The target is a UspA domain-containing protein from Halobacteria.

Target sequence: MTRVLVPIDGSSQSTDALEEAFDLFPDAEIHVLHVIQVTRVPSDPEMTPYEYAKKKGQAFLEDAATTADTHDREIKTALIEGHSARTILRYIDEHDIDHVVMGSTGRSGMSRVLLGSVAEAVTRRSPVSVTIVR

Starting nanobody, numbered sequentially rather than by an antibody scheme: QVQLQESGGGLVQAGGSLRLSCAASGNIDSFNAMGWYRQAPGKERELVAGITSSGRTNYADSVKGRFTISRDNAKNTVYLQMNSLKPEDTAVYYCAVRQVSLIPGSGPIYYWGQGTQVTVSS

Every structure and binding outcome here was computationally predicted, not measured.

## Round 1: Gly105Val

In the nanobody's CDR3, Gly105 formed a backbone-to-backbone hydrogen bond with Thr77, on a target strand. Replacing it with valine had a negative predicted effect.

The variant could not be placed reliably, so the starting design remained the parent. A branched side chain may crowd the strand or restrict a backbone shape that glycine adopts easily.

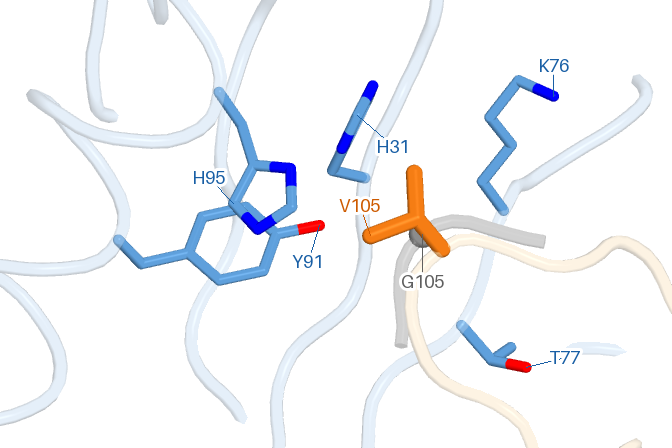
Gly105Val near the target's Lys76, Thr77 and Tyr91, with the old residue in gray, the new one in orange and target residues in blue. Dashes in these pictures mark polar contacts in a single prediction; the description keeps to bonds found in a majority of the models.

## Round 2: Asp29Glu

Asp29, in CDR1, hydrogen-bonded to Gln58 on a target helix. Lengthened to glutamate, it left the ranking about the same, and the parent stayed.

Glu29 found no stable partner, suggesting that the original bond contributed little.

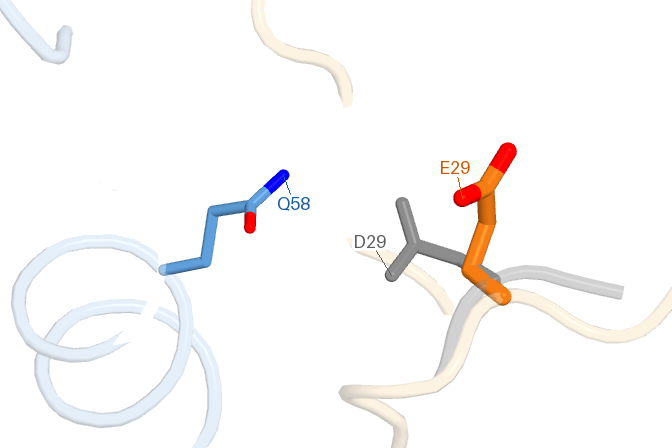
Asp29Glu beside the target's Gln58.

## Round 3: Ser106Thr

CDR3's Ser106 also paired its backbone with the target's Thr77. Substituting threonine made little predicted difference and was not adopted.

The bond survived, probably because it needs no particular side chain. Leu102 and Pro104 gained contacts with the target's Leu79 and Ala78, respectively, without evident benefit.

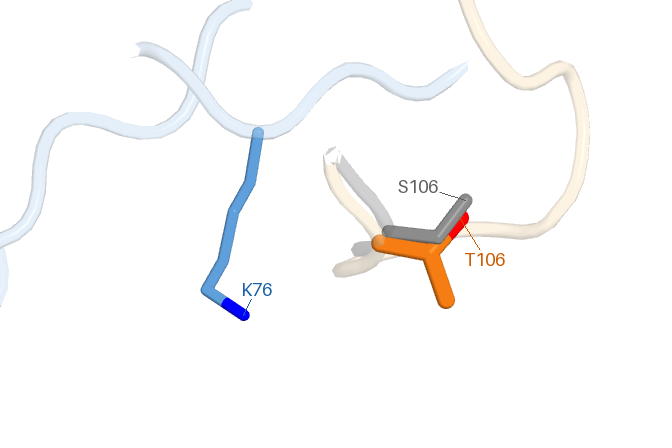
Ser106Thr beside the target's Lys76.

## Round 4: Arg56Asp, Arg98Phe, Ser101Thr

Arg56, in CDR2, hydrogen-bonded to the target's Thr67 and Asp63 backbone and lay against Thr66. CDR3's Arg98 formed salt bridges with the target's Glu62 and Asp69, hydrogen-bonded to Thr66 and the Glu62 backbone, and touched Ala65. Ser101 only grazed target Thr77. With all three replaced, the design ranked far worse.

No dependable binding arrangement emerged. Removing two positive charges and adding a negative one plausibly suits this acidic helix badly, though no substitution can be blamed individually.

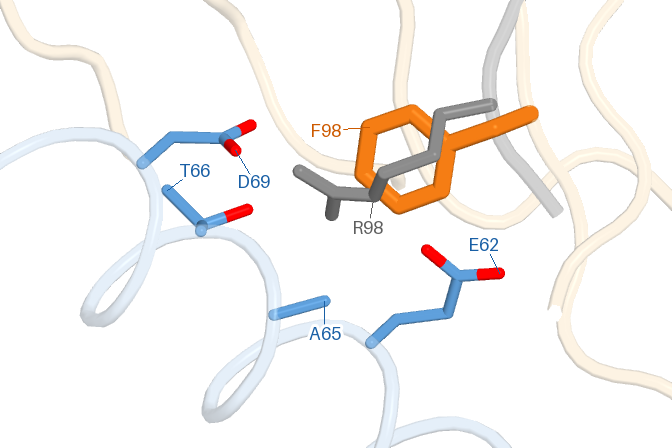
Arg98Phe, overlaid on the parent's pose, with the target's Glu62, Ala65, Thr66 and Asp69.

## Round 5: Phe31Asn

Phe31, in CDR1, rested against Lys55 and Ala59 of the target helix. Asparagine here gave a better predicted binder, which became the parent.

Asn31 hydrogen-bonded to the backbone of Lys55 while touching Gln58 and Ala59. A compact amide seems to suit this partly polar surface better than an aromatic ring, which cannot make that bond.

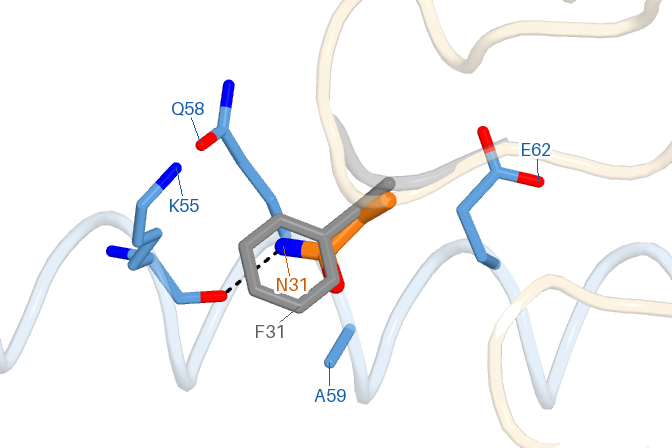
Phe31Asn among the target's Lys55, Gln58, Ala59 and Glu62.

## Round 6: Asp29Asn, Ser101Asp, Ser106Tyr

These substitutions involved Asp29, bonded to the target's Gln58, and two serines at target Thr77: Ser101 brushing it and Ser106 pairing with its backbone. The combination ranked worse and was dropped.

Neither Asn29 nor Asp101 held a steady contact. Tyr106 kept the pairing and added another bond to Thr77, while Pro104 reached target Ala78 and Tyr110 bonded to target Asp69. Extra negative charge near an acidic surface may have outweighed these gains, but Ser101Asp was not tested alone.

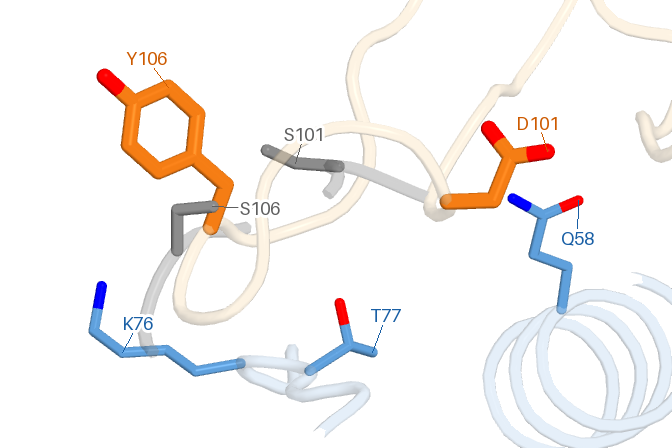
Ser106Tyr and Ser101Asp with the target's Gln58, Lys76 and Thr77.

## Round 7: Asp29Asn, Ala33Gly, Gly107Phe

Asp29Asn returned, alongside changes to two residues with only glancing contacts: CDR1's Ala33 at the target's Glu62, and CDR3's Gly107 at its Ile75 and Lys76. The predicted effect was positive, and all three were carried forward.

Phe107 lay against Ile75 and Lys76, and the Gly33 backbone hydrogen-bonded to Glu62. The ring probably covers exposed hydrocarbon, while losing alanine's methyl may let the backbone approach. Asn29 again lacked a steady partner. Elsewhere, Pro104 gained contact with target Ala78, and Asn58 stopped resting on target Thr70.

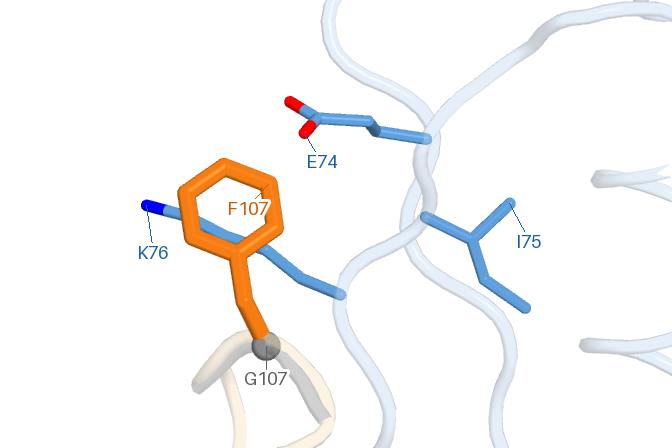
Gly107Phe beside the target's Glu74, Ile75 and Lys76.

## Round 8: Asn58Arg, Ser101Arg, Pro104Tyr

CDR2's Asn58 touched the target's Thr66 and hydrogen-bonded to Thr70. In CDR3, Ser101 skimmed target Thr77, and Pro104 sat against target Ala78 and Ile80. Enlarging all three produced a much poorer predicted binder, and the parent stood.

The variant's position on the target was uncertain. Crowding or the loss of proline's loop rigidity could be responsible, but these possibilities cannot be separated.

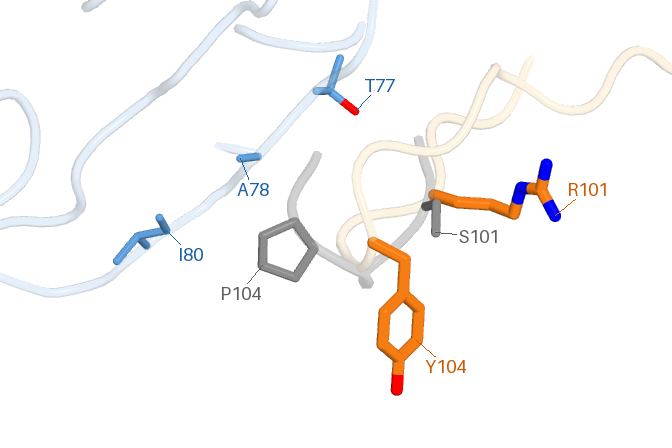
Pro104Tyr and Ser101Arg with the target's Thr77, Ala78 and Ile80.

## Round 9: Val100Ile, Ser101Asn, Pro108Ser

Within CDR3, Val100 nestled against the target's Leu61 and Glu62, with a backbone hydrogen bond to the latter. Ser101 lightly touched target Thr77, as did Pro108, which also grazed Ala65 and Ile75. The triple substitution ranked worse and was not kept.

Ile100 extended to Thr77 but lost the backbone bond, while Asn101 and Ser108 stayed marginal. Thr52 and Asn58 gained contacts with target Glu62 and Thr70, respectively. These shifts do not clearly explain the decline; removing proline may have loosened the loop.

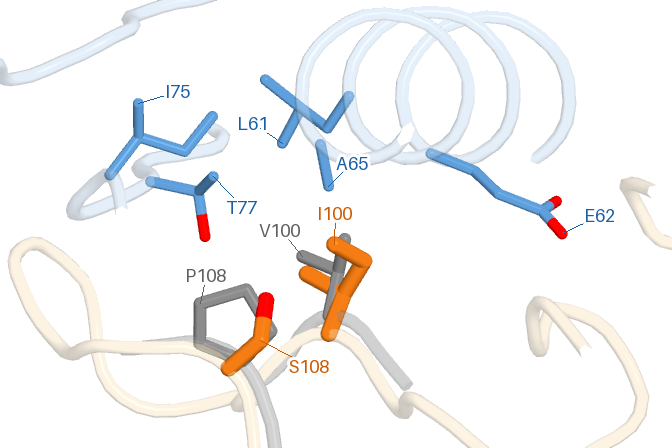
Val100Ile and Pro108Ser with the target's Leu61, Glu62, Ala65, Ile75 and Thr77.

## Round 10: Phe107Gly

Phe107, lying across the target's Ile75 and Lys76, was reverted to glycine. The predicted effect was negative, so phenylalanine stayed.

Gly107 scarcely reached either residue, and a new contact between Arg56 and target Thr67 did not compensate. This isolated reversal suggests that the ring supplied at least part of round 7's gain.

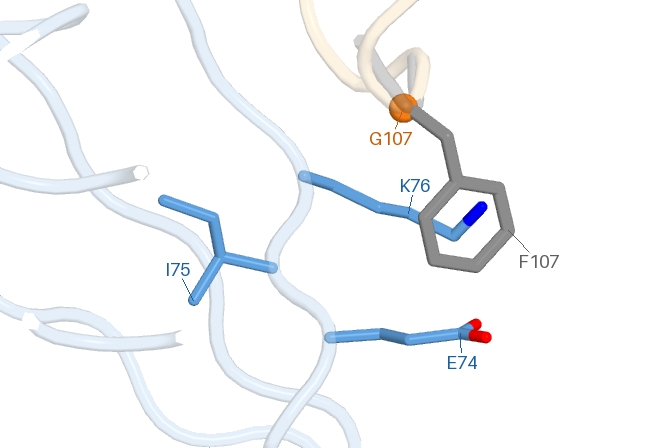
Phe107Gly beside the target's Glu74, Ile75 and Lys76.

## Round 11: Val100Thr, Ser101Arg, Tyr110Phe

Val100 sat against the target's Leu61 and Glu62, Ser101 at the fringe of its Thr77, and CDR3's Tyr110 hydrogen-bonded to its Asp69. Changing them together ranked far worse, leaving the parent in place.

The modelled complex was too uncertain to interpret. Threonine puts a polar group beside a leucine, and phenylalanine lacks tyrosine's bonding hydroxyl. Ser101Arg, shared with round 8, is another suspect.

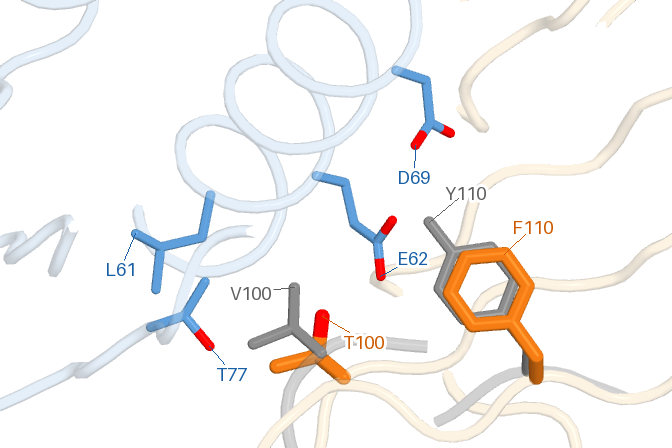
Val100Thr and Tyr110Phe, overlaid on the parent's pose, with the target's Leu61, Glu62, Asp69 and Thr77.

## Round 12: Asn31Gln

Asn31 bonded to the target's Lys55 backbone and touched Gln58 and Ala59. Glutamine, longer by one methylene, made a far poorer predicted binder and was discarded.

Gln31 retained only the Ala59 contact, although Asn58 settled against target Thr70. Together with round 5, this suggests that the site needs an amide at just the right reach.

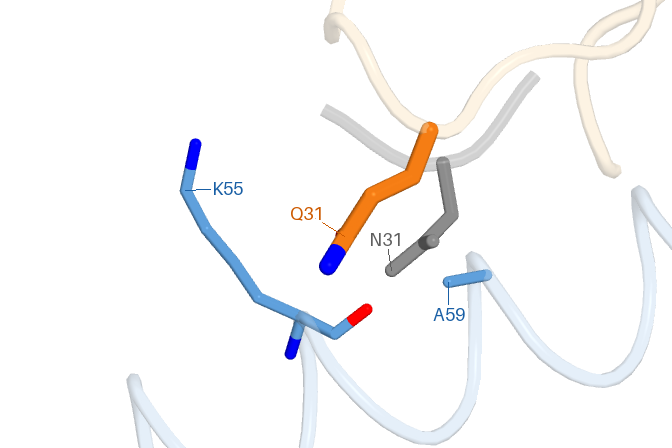
Asn31Gln near the target's Lys55 and Ala59, with the parent overlaid on the new pose.

## Round 13: Ser53Thr

Ser53, in CDR2, had no consistent contact with the target. With threonine there, the design ranked better and became the parent.

Thr53 made no steady contact either, but neighboring Ser54 gained a hydrogen bond to the target's Asp63. The benefit may be indirect, with the branched residue steadying the loop.

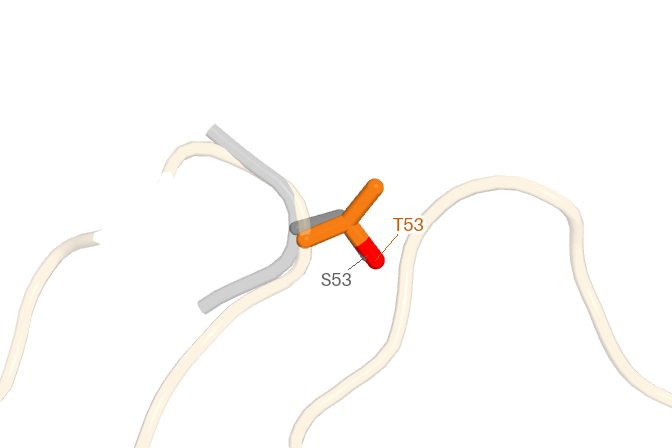
Ser53Thr, with no target residue close enough to be drawn.

## Round 14: Ser30Glu, Arg56Leu, Val100Ile

CDR1's Ser30 just brushed the target's Lys55. Arg56 lay along target Thr66 and Thr67, bonding to Thr67 and the Asp63 backbone, and Val100 contacted target Leu61 and Glu62. Together, the substitutions had a positive predicted effect and were all retained.

Glu30 formed a salt bridge with Lys55. Leu56 gave up arginine's hydrogen bonds and rested on Asp63 and Thr66. Ile100 reached Thr77, this time keeping its backbone bond to Glu62, and Thr52 gained contact with Thr66. Charge pairing and closer packing may both have helped, but their shares are unknown, and Val100Ile had also appeared in round 9's poorer variant.

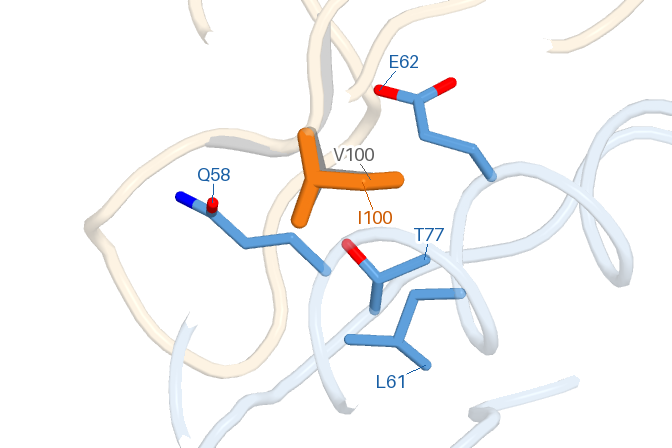
Val100Ile among the target's Gln58, Leu61, Glu62 and Thr77.

## Round 15: Asn32Lys, Leu102Arg, Gly105Val

Asn32 in CDR1 and Leu102 in CDR3 made faint contact with the target's Glu62 and Lys54, respectively, while Gly105 paired with its Thr77 backbone. Their joint replacement ranked far below the parent and was set aside.

No trustworthy placement was found, echoing Gly105Val alone in round 1. Arginine near the positively charged Lys54 may have added to the trouble.

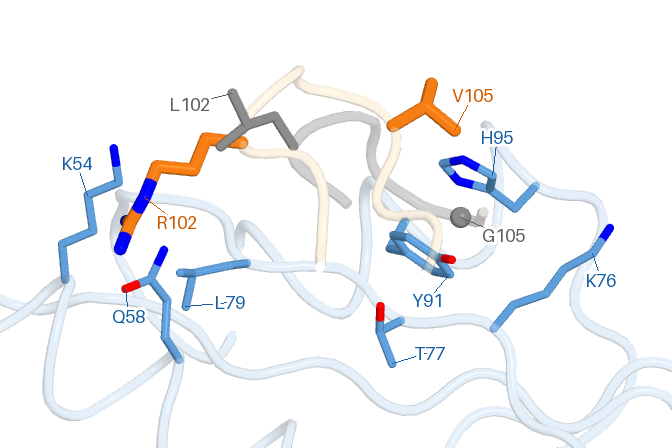
Gly105Val and Leu102Arg, overlaid on the parent's pose, with target residues including Lys54, Gln58, Thr77 and Leu79.

## Round 16: Asn58Ser

Asn58 leaned on the target's Thr66 and hydrogen-bonded to both its backbone and Thr70. Shortening it to serine left predicted binding about unchanged, and the parent was kept.

Ser58 only skimmed Thr66, Asp69 and Thr70, so asparagine's bonds were apparently dispensable.

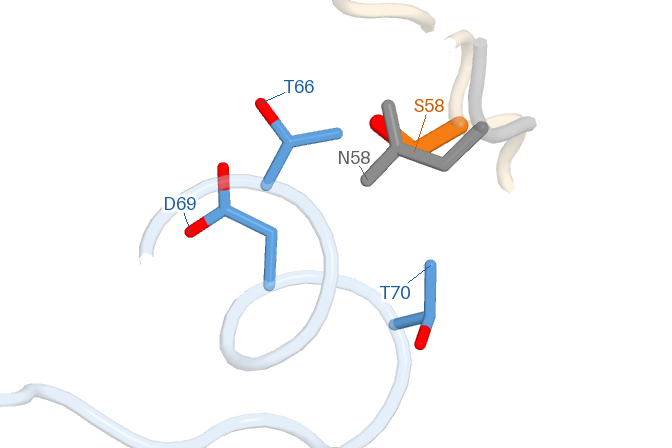
Asn58Ser beside the target's Thr66, Asp69 and Thr70.

## What this target wants

The best design came from round 14. It ranked far better than the start, with a confidently predicted interface, and carried Asp29Asn, Ser30Glu, Phe31Asn, Ala33Gly, Ser53Thr, Arg56Leu, Val100Ile and Gly107Phe.

Final sequence: QVQLQESGGGLVQAGGSLRLSCAASGNINENNGMGWYRQAPGKERELVAGITTSGLTNYADSVKGRFTISRDNAKNTVYLQMNSLKPEDTAVYYCAVRQISLIPGSFPIYYWGQGTQVTVSS

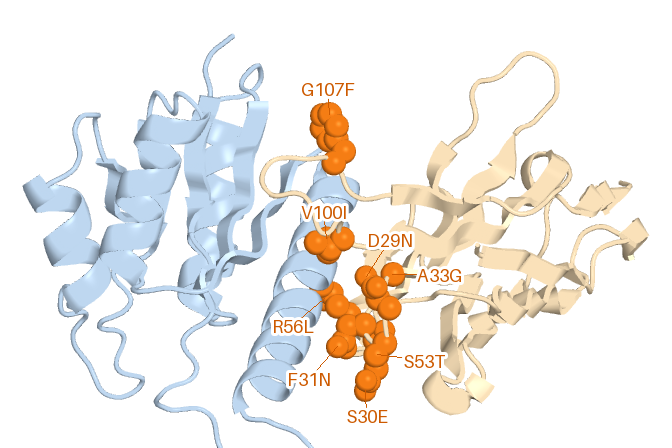
The final complex, with the target in pale blue, the nanobody in pale orange and side chains that differ from the start as orange spheres.

The predictions favor a binder that grips both the target's helix, from Lys55 to Thr70, and the neighboring stretch from Glu74 to Ile80. Single substitutions most clearly support a short amide at binder position 31, threonine at 53, glycine at 105 for backbone pairing with target Thr77, and phenylalanine at 107 over target Ile75 and Lys76.

Though never isolated, other features of the favored design make chemical sense. Arg98 pairs with the target's acidic Glu62 and Asp69, Glu30 pairs with its Lys55, and Gly33 offers a backbone bond to its Glu62. Hydrophobic Leu56, Ile100 and Pro104 cover the target's Thr66, Leu61 and Ile80, respectively. Binder positions 29, 58 and 106 tolerated conservative changes.

The predictions argue against valine at 105, glutamine or phenylalanine at 31, and stripping the ring from 107. More tentatively, they discourage removing Arg98, replacing the CDR3 prolines or putting a charge at 101, all changes seen only in combinations that ranked worse.